Q: What surface does this binder cover on its target, an MmcQ/YjbR family DNA-binding protein from Amycolatopsis? The binder is a 77-residue minibinder.

Target sequence: MAVLDDVRALGTELERSYPVYVRGRLKFRVGQIVYVAFSADETVMEFAFPKEERAALVAGEPEKFRLPAQSDMRFNWVRAVLAALEPAEAREFVVDAWRMVVPQKVSRAYDLAHPGGPG

Starting binder: RTFREEFDDNYDEYREEMRRAAIAERRALAGEGEELDDEELEEEFDELFIESNQNVDRFSSLEELIEAMLAEIRRGL

Predicted structure:
Amino acid sequence: MAVLDDVRALGTELERSYPVYVRGRLKFRVGQIVYVAFSADETVMEFAFPKEERAALVAGEPEKFRLPAQSDMRFNWVRAVLAALEPAEAREFVVDAWRMVVPQKVSRAYDLAHPGGPG
Amino acid sequence: RTFREEFDDNYDEYREEMRRAAIAERRALAGEGEELDDEELEEEFDELFIESNQNVDRFSSLEELIEAMLAEIRRGL
């Protein structure tokens, strides 16, 4: 249901965020920190997510979420199948990931400007 | 003014101070001749920083925050 284009604009529009391609994969960064990355075929979105909550997320909705590769299990990172998400749901995950990597005053200012979320 | 506000106001400068301290500590823990992969080192620091950014409220100064980060580095994996 969701596709890359449902979230692409956020990678530019969120404060301090910019998109880059690294070896054919689109990534969203704040400074040097990657907080969202897409598979090369654009079907999987990887994003920053608290590792303490990750197992429950995957267990609760295994059709939507996957654990990261074993080498990435040490990071606050998780995978989602984009087609299994609603577009608004996907956008909210992108914004939540971004909140983890910006100053709190920046994320708070966003929340005040978007009381209904990213749309 | 709280430390959270100070951290937010100095975010880029404090990140760079934390980065330099983390890199120095990791190099001090490396054995002579151990090859350090710069990309992995940056990824490890980025993760430490993300966690620090989430936990700023637990500290009253940059010094306390850095010491907690360095203790985590020394504890290893």
């Amino acid at each position: 249901m969701a596709v890359l284009d449902d979230v692409r604009a956020l990678g530019t529009e969120l404060e301090r965020s910019y998109p880059v391609y690294v070896r054919g994969r689109l990534k969203f960064r704040v400074g040097q920190i990657v907080y969202v990355a897409f598979s090369a075929d654009e079907t999987v979105m990887e994003f920053a997510f608290p590792k303490e909550e990750r197992a429950a997320l995957v267990a609760g909705e295994p059709e939507k979420f996957r654990l990261p590769a074993q080498s990435d299990m040490r990071f606050n990172w998780v995978r989602a199948v984009l087609a299994a998400l609603e577009p608004a749901e996907a956008r909210e995950f992108v914004v939540d990931a971004w909140r983890m990597v910006v100053p709190q005053k920046v994320s708070r200012a966003y929340d005040l400007a978007h009381p209904g979320g990213p749309g | 003014r709280t430390f959270r506000e100070e951290f937010d106001d100095n975010y880029d400068e404090y990140r760079e101070e934390m980065r330099r301290a983390a890199i120095a500590e990791r190099r001090a823990l490396a054995g002579e001749g151990e090859e350090l992969d710069d990309e992995e080192l940056e990824e490890e620091f980025d993760e430490l920083f993300i966690e620090s950014n989430q936990n700023v409220d637990r500290f009253s100064s940059l010094e306390e925050l850095i010491e907690a980060m360095l203790a985590e580095i020394r504890r290893g994996l």

A: Its first two helices lie across a patch of loops, strand and helix, where nonpolar side chains and exposed backbone sit among lysines and arginines. All structures and outcomes here are computed, and no experiment backs them.

Q: Call the best design so far the parent, and apply each mutation to it. Suppose the binder takes F49Y. Would that be an upgrade for binding?

A: No, a predicted downgrade. F49, on helix 2, rests against the target's I33. Tyrosine adds a hydroxyl that may be awkward beside a nonpolar partner, but the design has no reliable placement to confirm that.

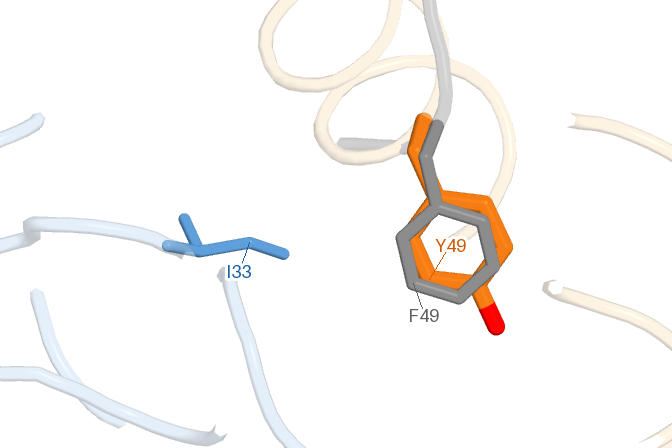
F49Y beside target I33, with the old side chain gray, the new one orange and target residues blue. Throughout, dashed lines are the polar contacts of just the one model drawn; the text counts only contacts that most of the models share.

Q: With D8K and D12E, does the binder become less sticky toward the target?

A: Yes, far less sticky in the prediction. On helix 1, D8 hydrogen-bonds to the backbone of target Q104 and K105, while D12 forms a salt bridge with target R16. Lysine cannot accept such hydrogen bonds, and glutamate lengthens the reach of the acid. Either could be responsible, and the new contacts are uncertain.

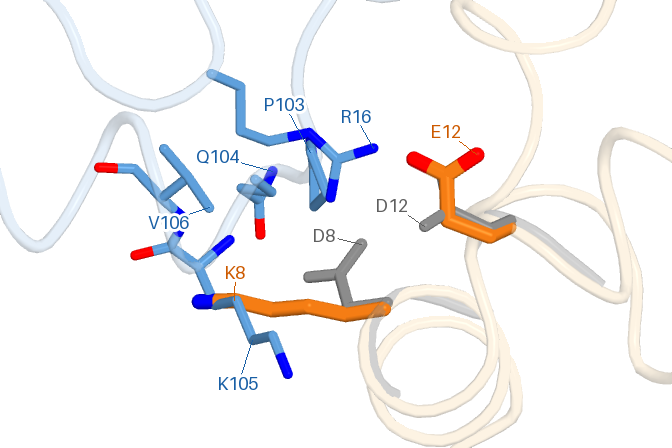
D8K and D12E overlaid on the parent's pose, near target R16 and P103 to V106.

Q: What's the effect of R4K on binding?

A: Negative, and strongly so, as modelled. R4 lies against target Q104. Lysine keeps the charge, so arginine's broad, flat tip may be what matters, though where the lysine settles is unclear.

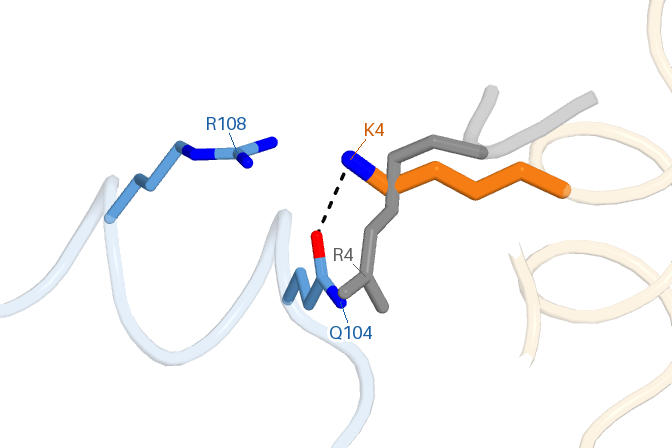
R4K with target Q104 and R108.

Q: What consequence do D8N and D9R have for binding?

A: Predicted binding becomes much weaker. The parent's D8 holds the backbone at target K105, and D9 pairs with that lysine's charge. No dependable arrangement emerges for this design, but removing both acids and adding arginine plausibly turns attraction into repulsion.

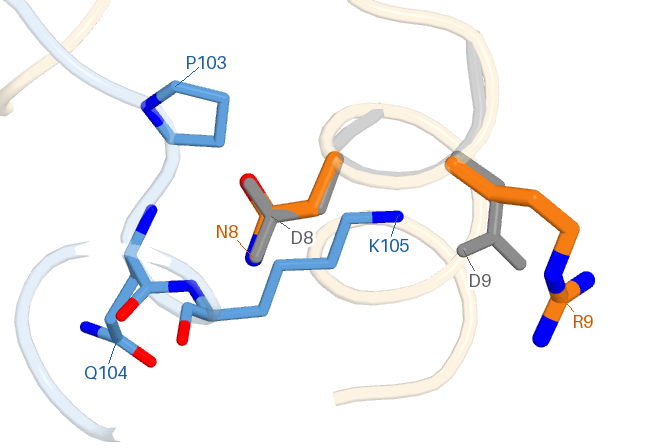
D8N and D9R overlaid on the parent's pose, by target P103, Q104 and K105.

Q: Does N53Q weaken or strengthen binding?

A: It is predicted to weaken it. N53, on helix 2, hydrogen-bonds to the backbone of target M100 and V102. Glutamine carries the same amide one carbon farther out, perhaps out of register, although its position is unresolved.

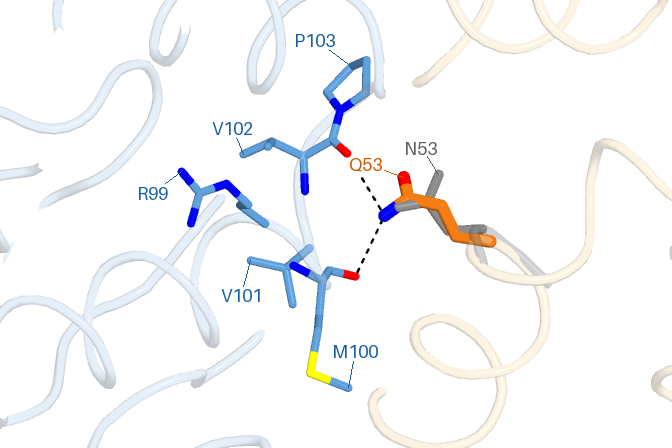
N53Q alongside target R99 to P103.

Q: Is the N53S design predicted to bind more strongly?

A: No, it appears to bind more weakly, with no settled fit. Serine may be too short for asparagine's bonds to the target backbone and too small to offer much packing in exchange.

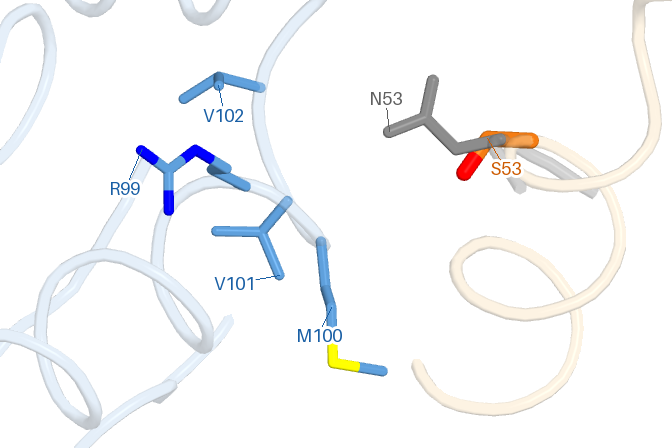
N53S alongside target R99 to V102.

Q: Suppose Y11K and F49V go in together. Is that an upgrade?

A: No, a large computed downgrade. The binder's Y11 nestles against target R16, V102 and P103 and hydrogen-bonds to the V101 backbone. Lysine would replace that ring with a positive charge near an arginine, while valine might fall short of target I33. The design cannot be placed reliably, and the two effects cannot be separated.

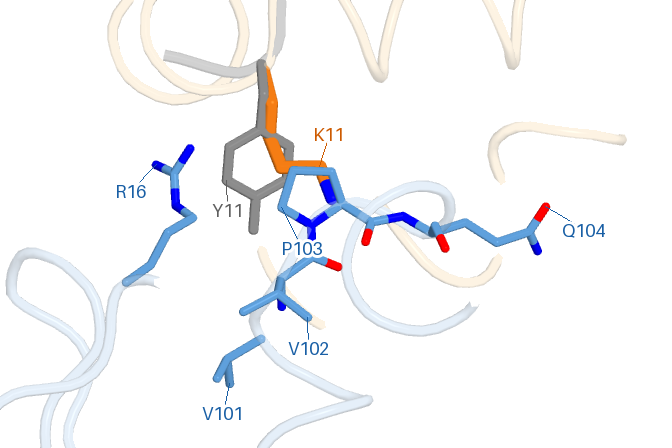
Y11K overlaid on the parent's pose, among target R16 and V101 to Q104.

Q: Do D8G and E47T make the binder less sticky?

A: Yes, it is expected to be far less sticky. Glycine removes the D8 side chain that engages target P103 to K105. E47 touches target F75 and hydrogen-bonds to N76, which threonine may not manage. Both replacements also tend to destabilize helices, though no trustworthy structure distinguishes these explanations.

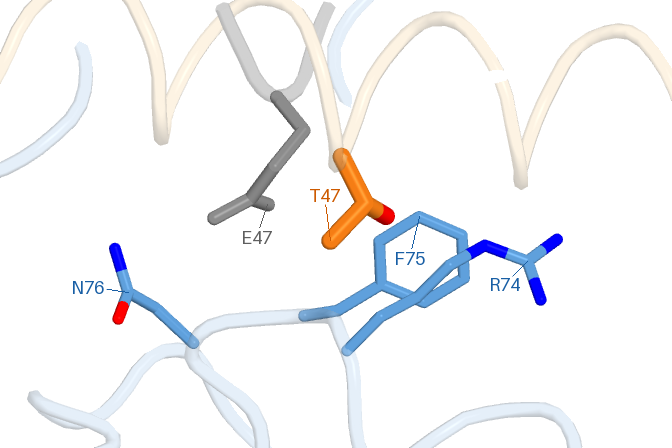
E47T near target R74, F75 and N76.

Q: What's the effect of D12Y with F59L?

A: Negative, by a wide predicted margin. Tyrosine cannot keep D12's salt bridge to target R16. F59 sits in a binder loop without a lasting target contact, so any effect there may come through the fold. The resulting interface is uncertain.

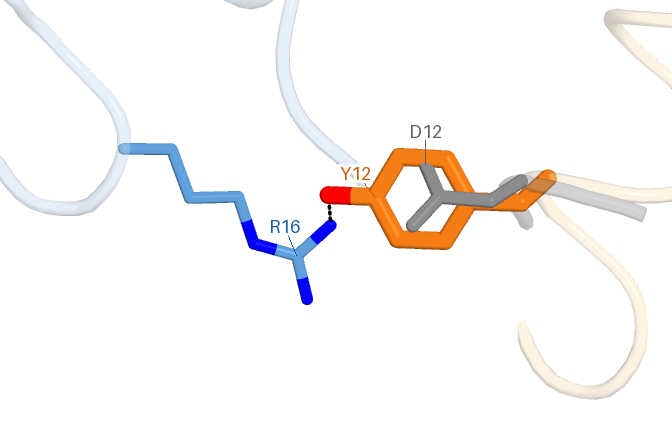
D12Y beside target R16.

Q: What do Y11Q and N53D do to binding?

A: Computed binding becomes much weaker. In the parent, both positions bond to the target backbone between M100 and V102. Glutamine gives up the aromatic ring, and aspartate cannot donate hydrogen bonds as asparagine does. Either loss could explain why no clear binding arrangement appears.

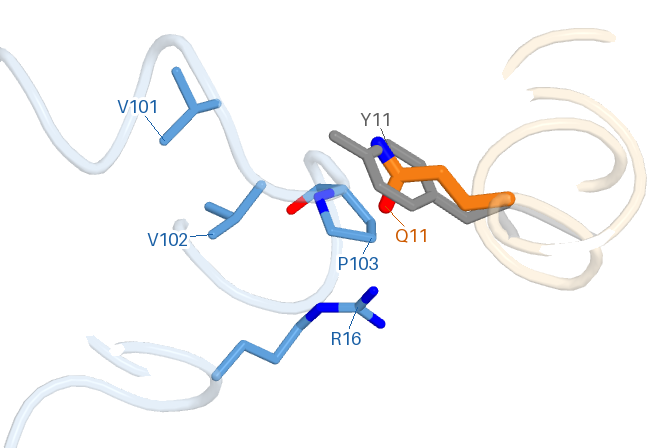
Y11Q overlaid on the parent's pose, with target R16, V101, V102 and P103.

Q: Do E47D and N53F weaken or strengthen binding?

A: They strengthen it greatly in the prediction, and this design becomes the parent. D47 keeps the contact with target F75 and the hydrogen bonding to N76. F53 trades backbone hydrogen bonds for packing against target M100, V101 and V102, which plausibly suits that nonpolar stretch. Elsewhere, the binder's F45 meets target I33, while its I50 leaves I33 and M100. Neither mutation can take the credit alone.

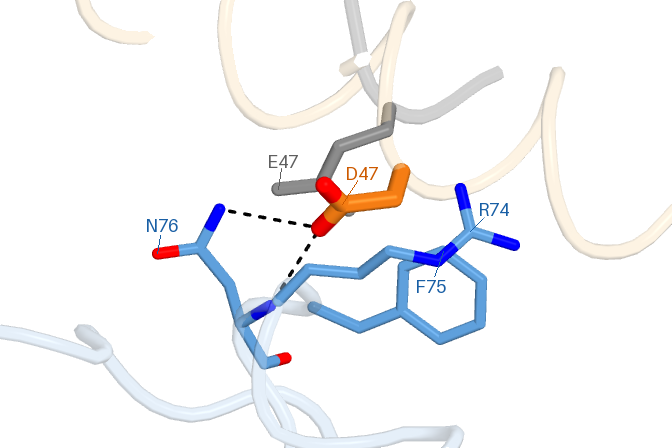
E47D near target R74, F75 and N76.

Q: Is that parent predicted to bind more strongly with D9G and D46E?

A: No, it appears to bind far more weakly. D46 leans on target I33 and hydrogen-bonds to the V34 backbone, where glutamate may be too long. Glycine could loosen helix 1, and it removes the acid that pairs with target K105 in the starting design. The new contacts are too uncertain to tell.

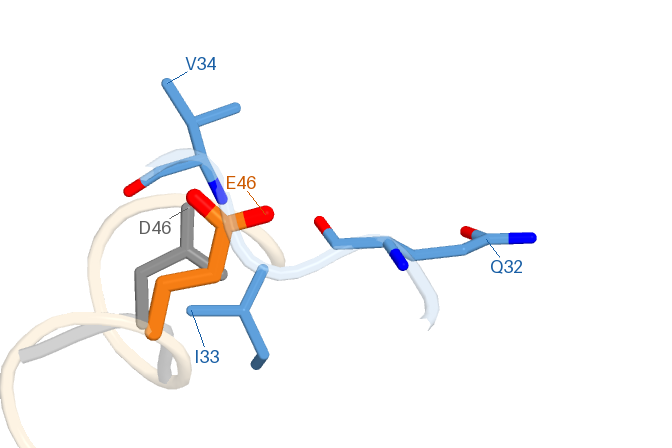
D46E overlaid on the parent's pose, by target Q32, I33 and V34.

Q: Suppose F53M is swapped in. Would that be an upgrade?

A: Yes, a predicted upgrade, and it is carried forward. Methionine only grazes target M100, where phenylalanine packs along M100 to V102, so local contacts do not explain the gain. The flexible side chain may let helix 2 settle differently: binder E42 and E43 gain salt bridges to target R29 and R27's counterpart charge is supplied by lysine, K27. Against that, binder E44 loses its bridge to target R74, and D47 its bond to the target's N76 backbone.

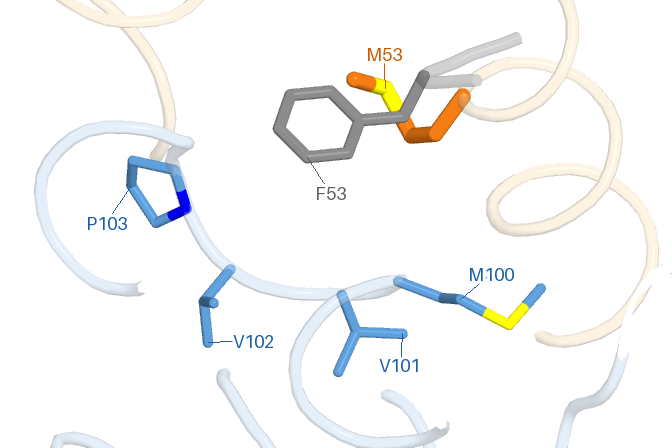
F53M alongside target M100 to P103.

Q: With E39V and D46V, does the binder become less sticky?

A: Yes, much less sticky as modelled, with no firm placement. Valine can make neither E39's salt bridge to target R23 nor D46's hydrogen bond to the target's V34 backbone. Its branched shape may also strain helix 2.

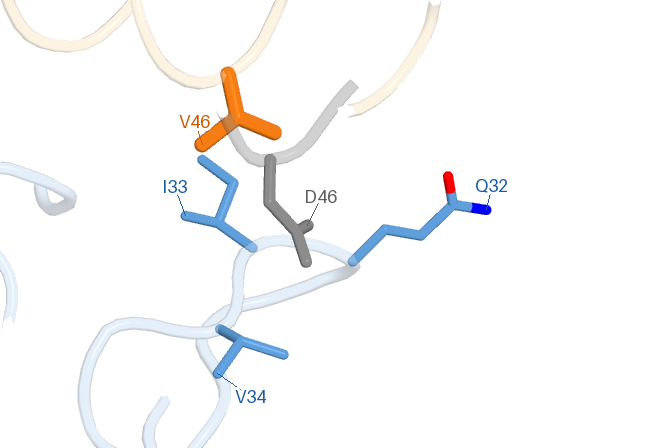
D46V by target Q32, I33 and V34.

Q: What's the effect of E51Y?

A: Negative, sharply so in the prediction. The binder's E51 forms a salt bridge with the target's K51 and a hydrogen bond with its N76. Tyrosine's position is undetermined, but a bulky, neutral ring seems a poor partner for that lysine.

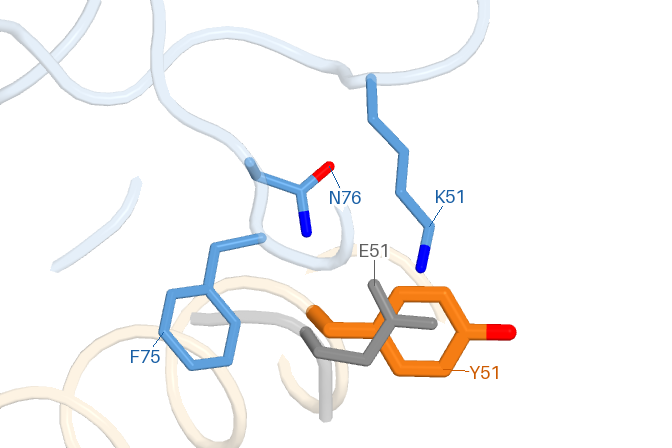
E51Y with target K51, F75 and N76.

Q: What consequence does D46A have?

A: Essentially none; predicted binding is about the same, and the parent keeps D46. Alanine still touches target I33 but loses V34, suggesting that the backbone hydrogen bond there is dispensable. Nearby, binder E39 switches from target R23 to R29, which binder E42 releases.

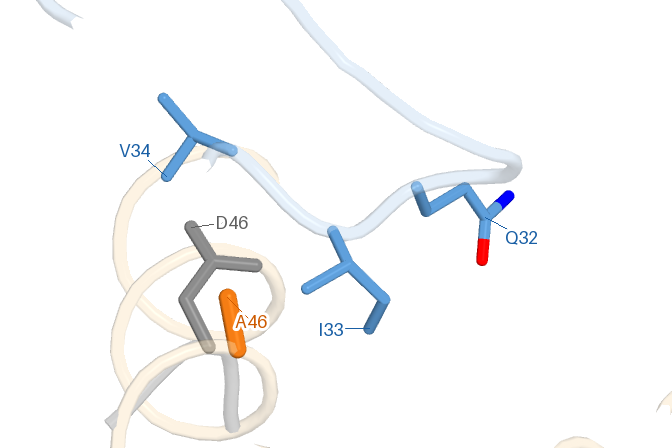
D46A by target Q32, I33 and V34.

Q: Do D47W and E51Q weaken or strengthen binding?

A: They greatly weaken modelled binding. Tryptophan lies against target F75 and W77 but lacks D47's hydrogen bond to W77. Glutamine reduces the salt bridge with target K51 to a hydrogen bond. Binder E42 and E43 lose their salt bridges too, so the pair may disturb charge pairing along helix 2.

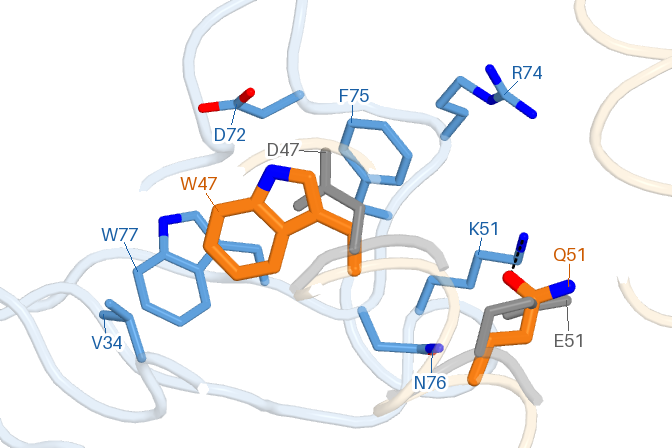
D47W and E51Q among target residues including K51, F75, N76 and W77.

Q: Is the design with Q54E and G76L predicted to bind more strongly?

A: No, it appears to bind far more weakly. Q54 rests on target M100, where a charge may be unwelcome. The binder's G76, on helix 3, just brushes target R74, and leucine might crowd it. Without a reliable structure, the cause stays open.

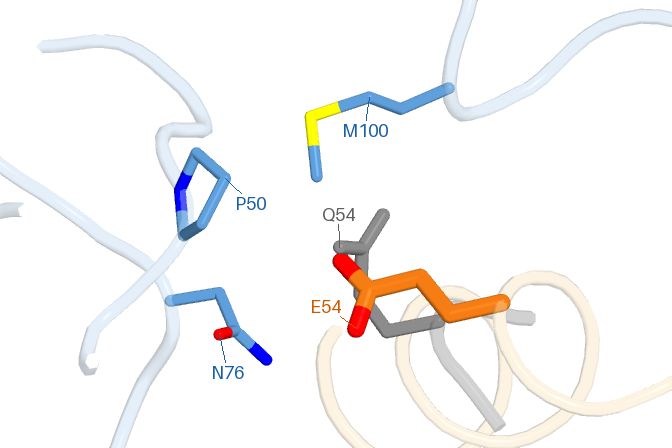
Q54E with target P50, N76 and M100.

Q: Which design comes out best overall?

A: The one carrying E47D and N53M relative to the start, with the methionine arriving by way of phenylalanine. It is predicted to bind far better than the starting design, through a confidently modelled interface.

Final binder: RTFREEFDDNYDEYREEMRRAAIAERRALAGEGEELDDEELEEEFDDLFIESMQNVDRFSSLEELIEAMLAEIRRGL

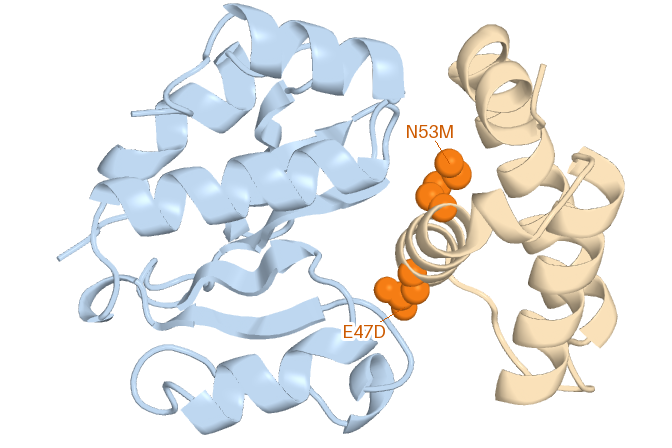
The whole final complex, with the target pale blue, the binder pale orange and side chains that differ from the start as orange spheres.

Q: So what does this target want from a binder?

A: On helix 1, the predictions favor arginine at 4, aspartate at 8 and tyrosine at 11 against the target's V101 to K105 stretch, with aspartate at 12 facing its R16. Of these, only R4 is tested alone.

On helix 2, they favor acids at 39, 42, 43 and 51, facing target R23, R29, K27 and K51. These flank nonpolar contacts from binder F45, F49 and I50 around target I33. Aspartate at 47 fits beside target F75 and W77, though its own contribution is not isolated. At 53, methionine does better than phenylalanine, while glutamine and serine fall below asparagine. Position 46 accepts aspartate or alanine.

The predictions argue against lysine at 4 and tyrosine at 49 or 51. More tentatively, since the evidence comes from paired mutations, they also disfavor stripping helix 1 of its acids or its tyrosine ring, and putting bulkier side chains at 46 or 47.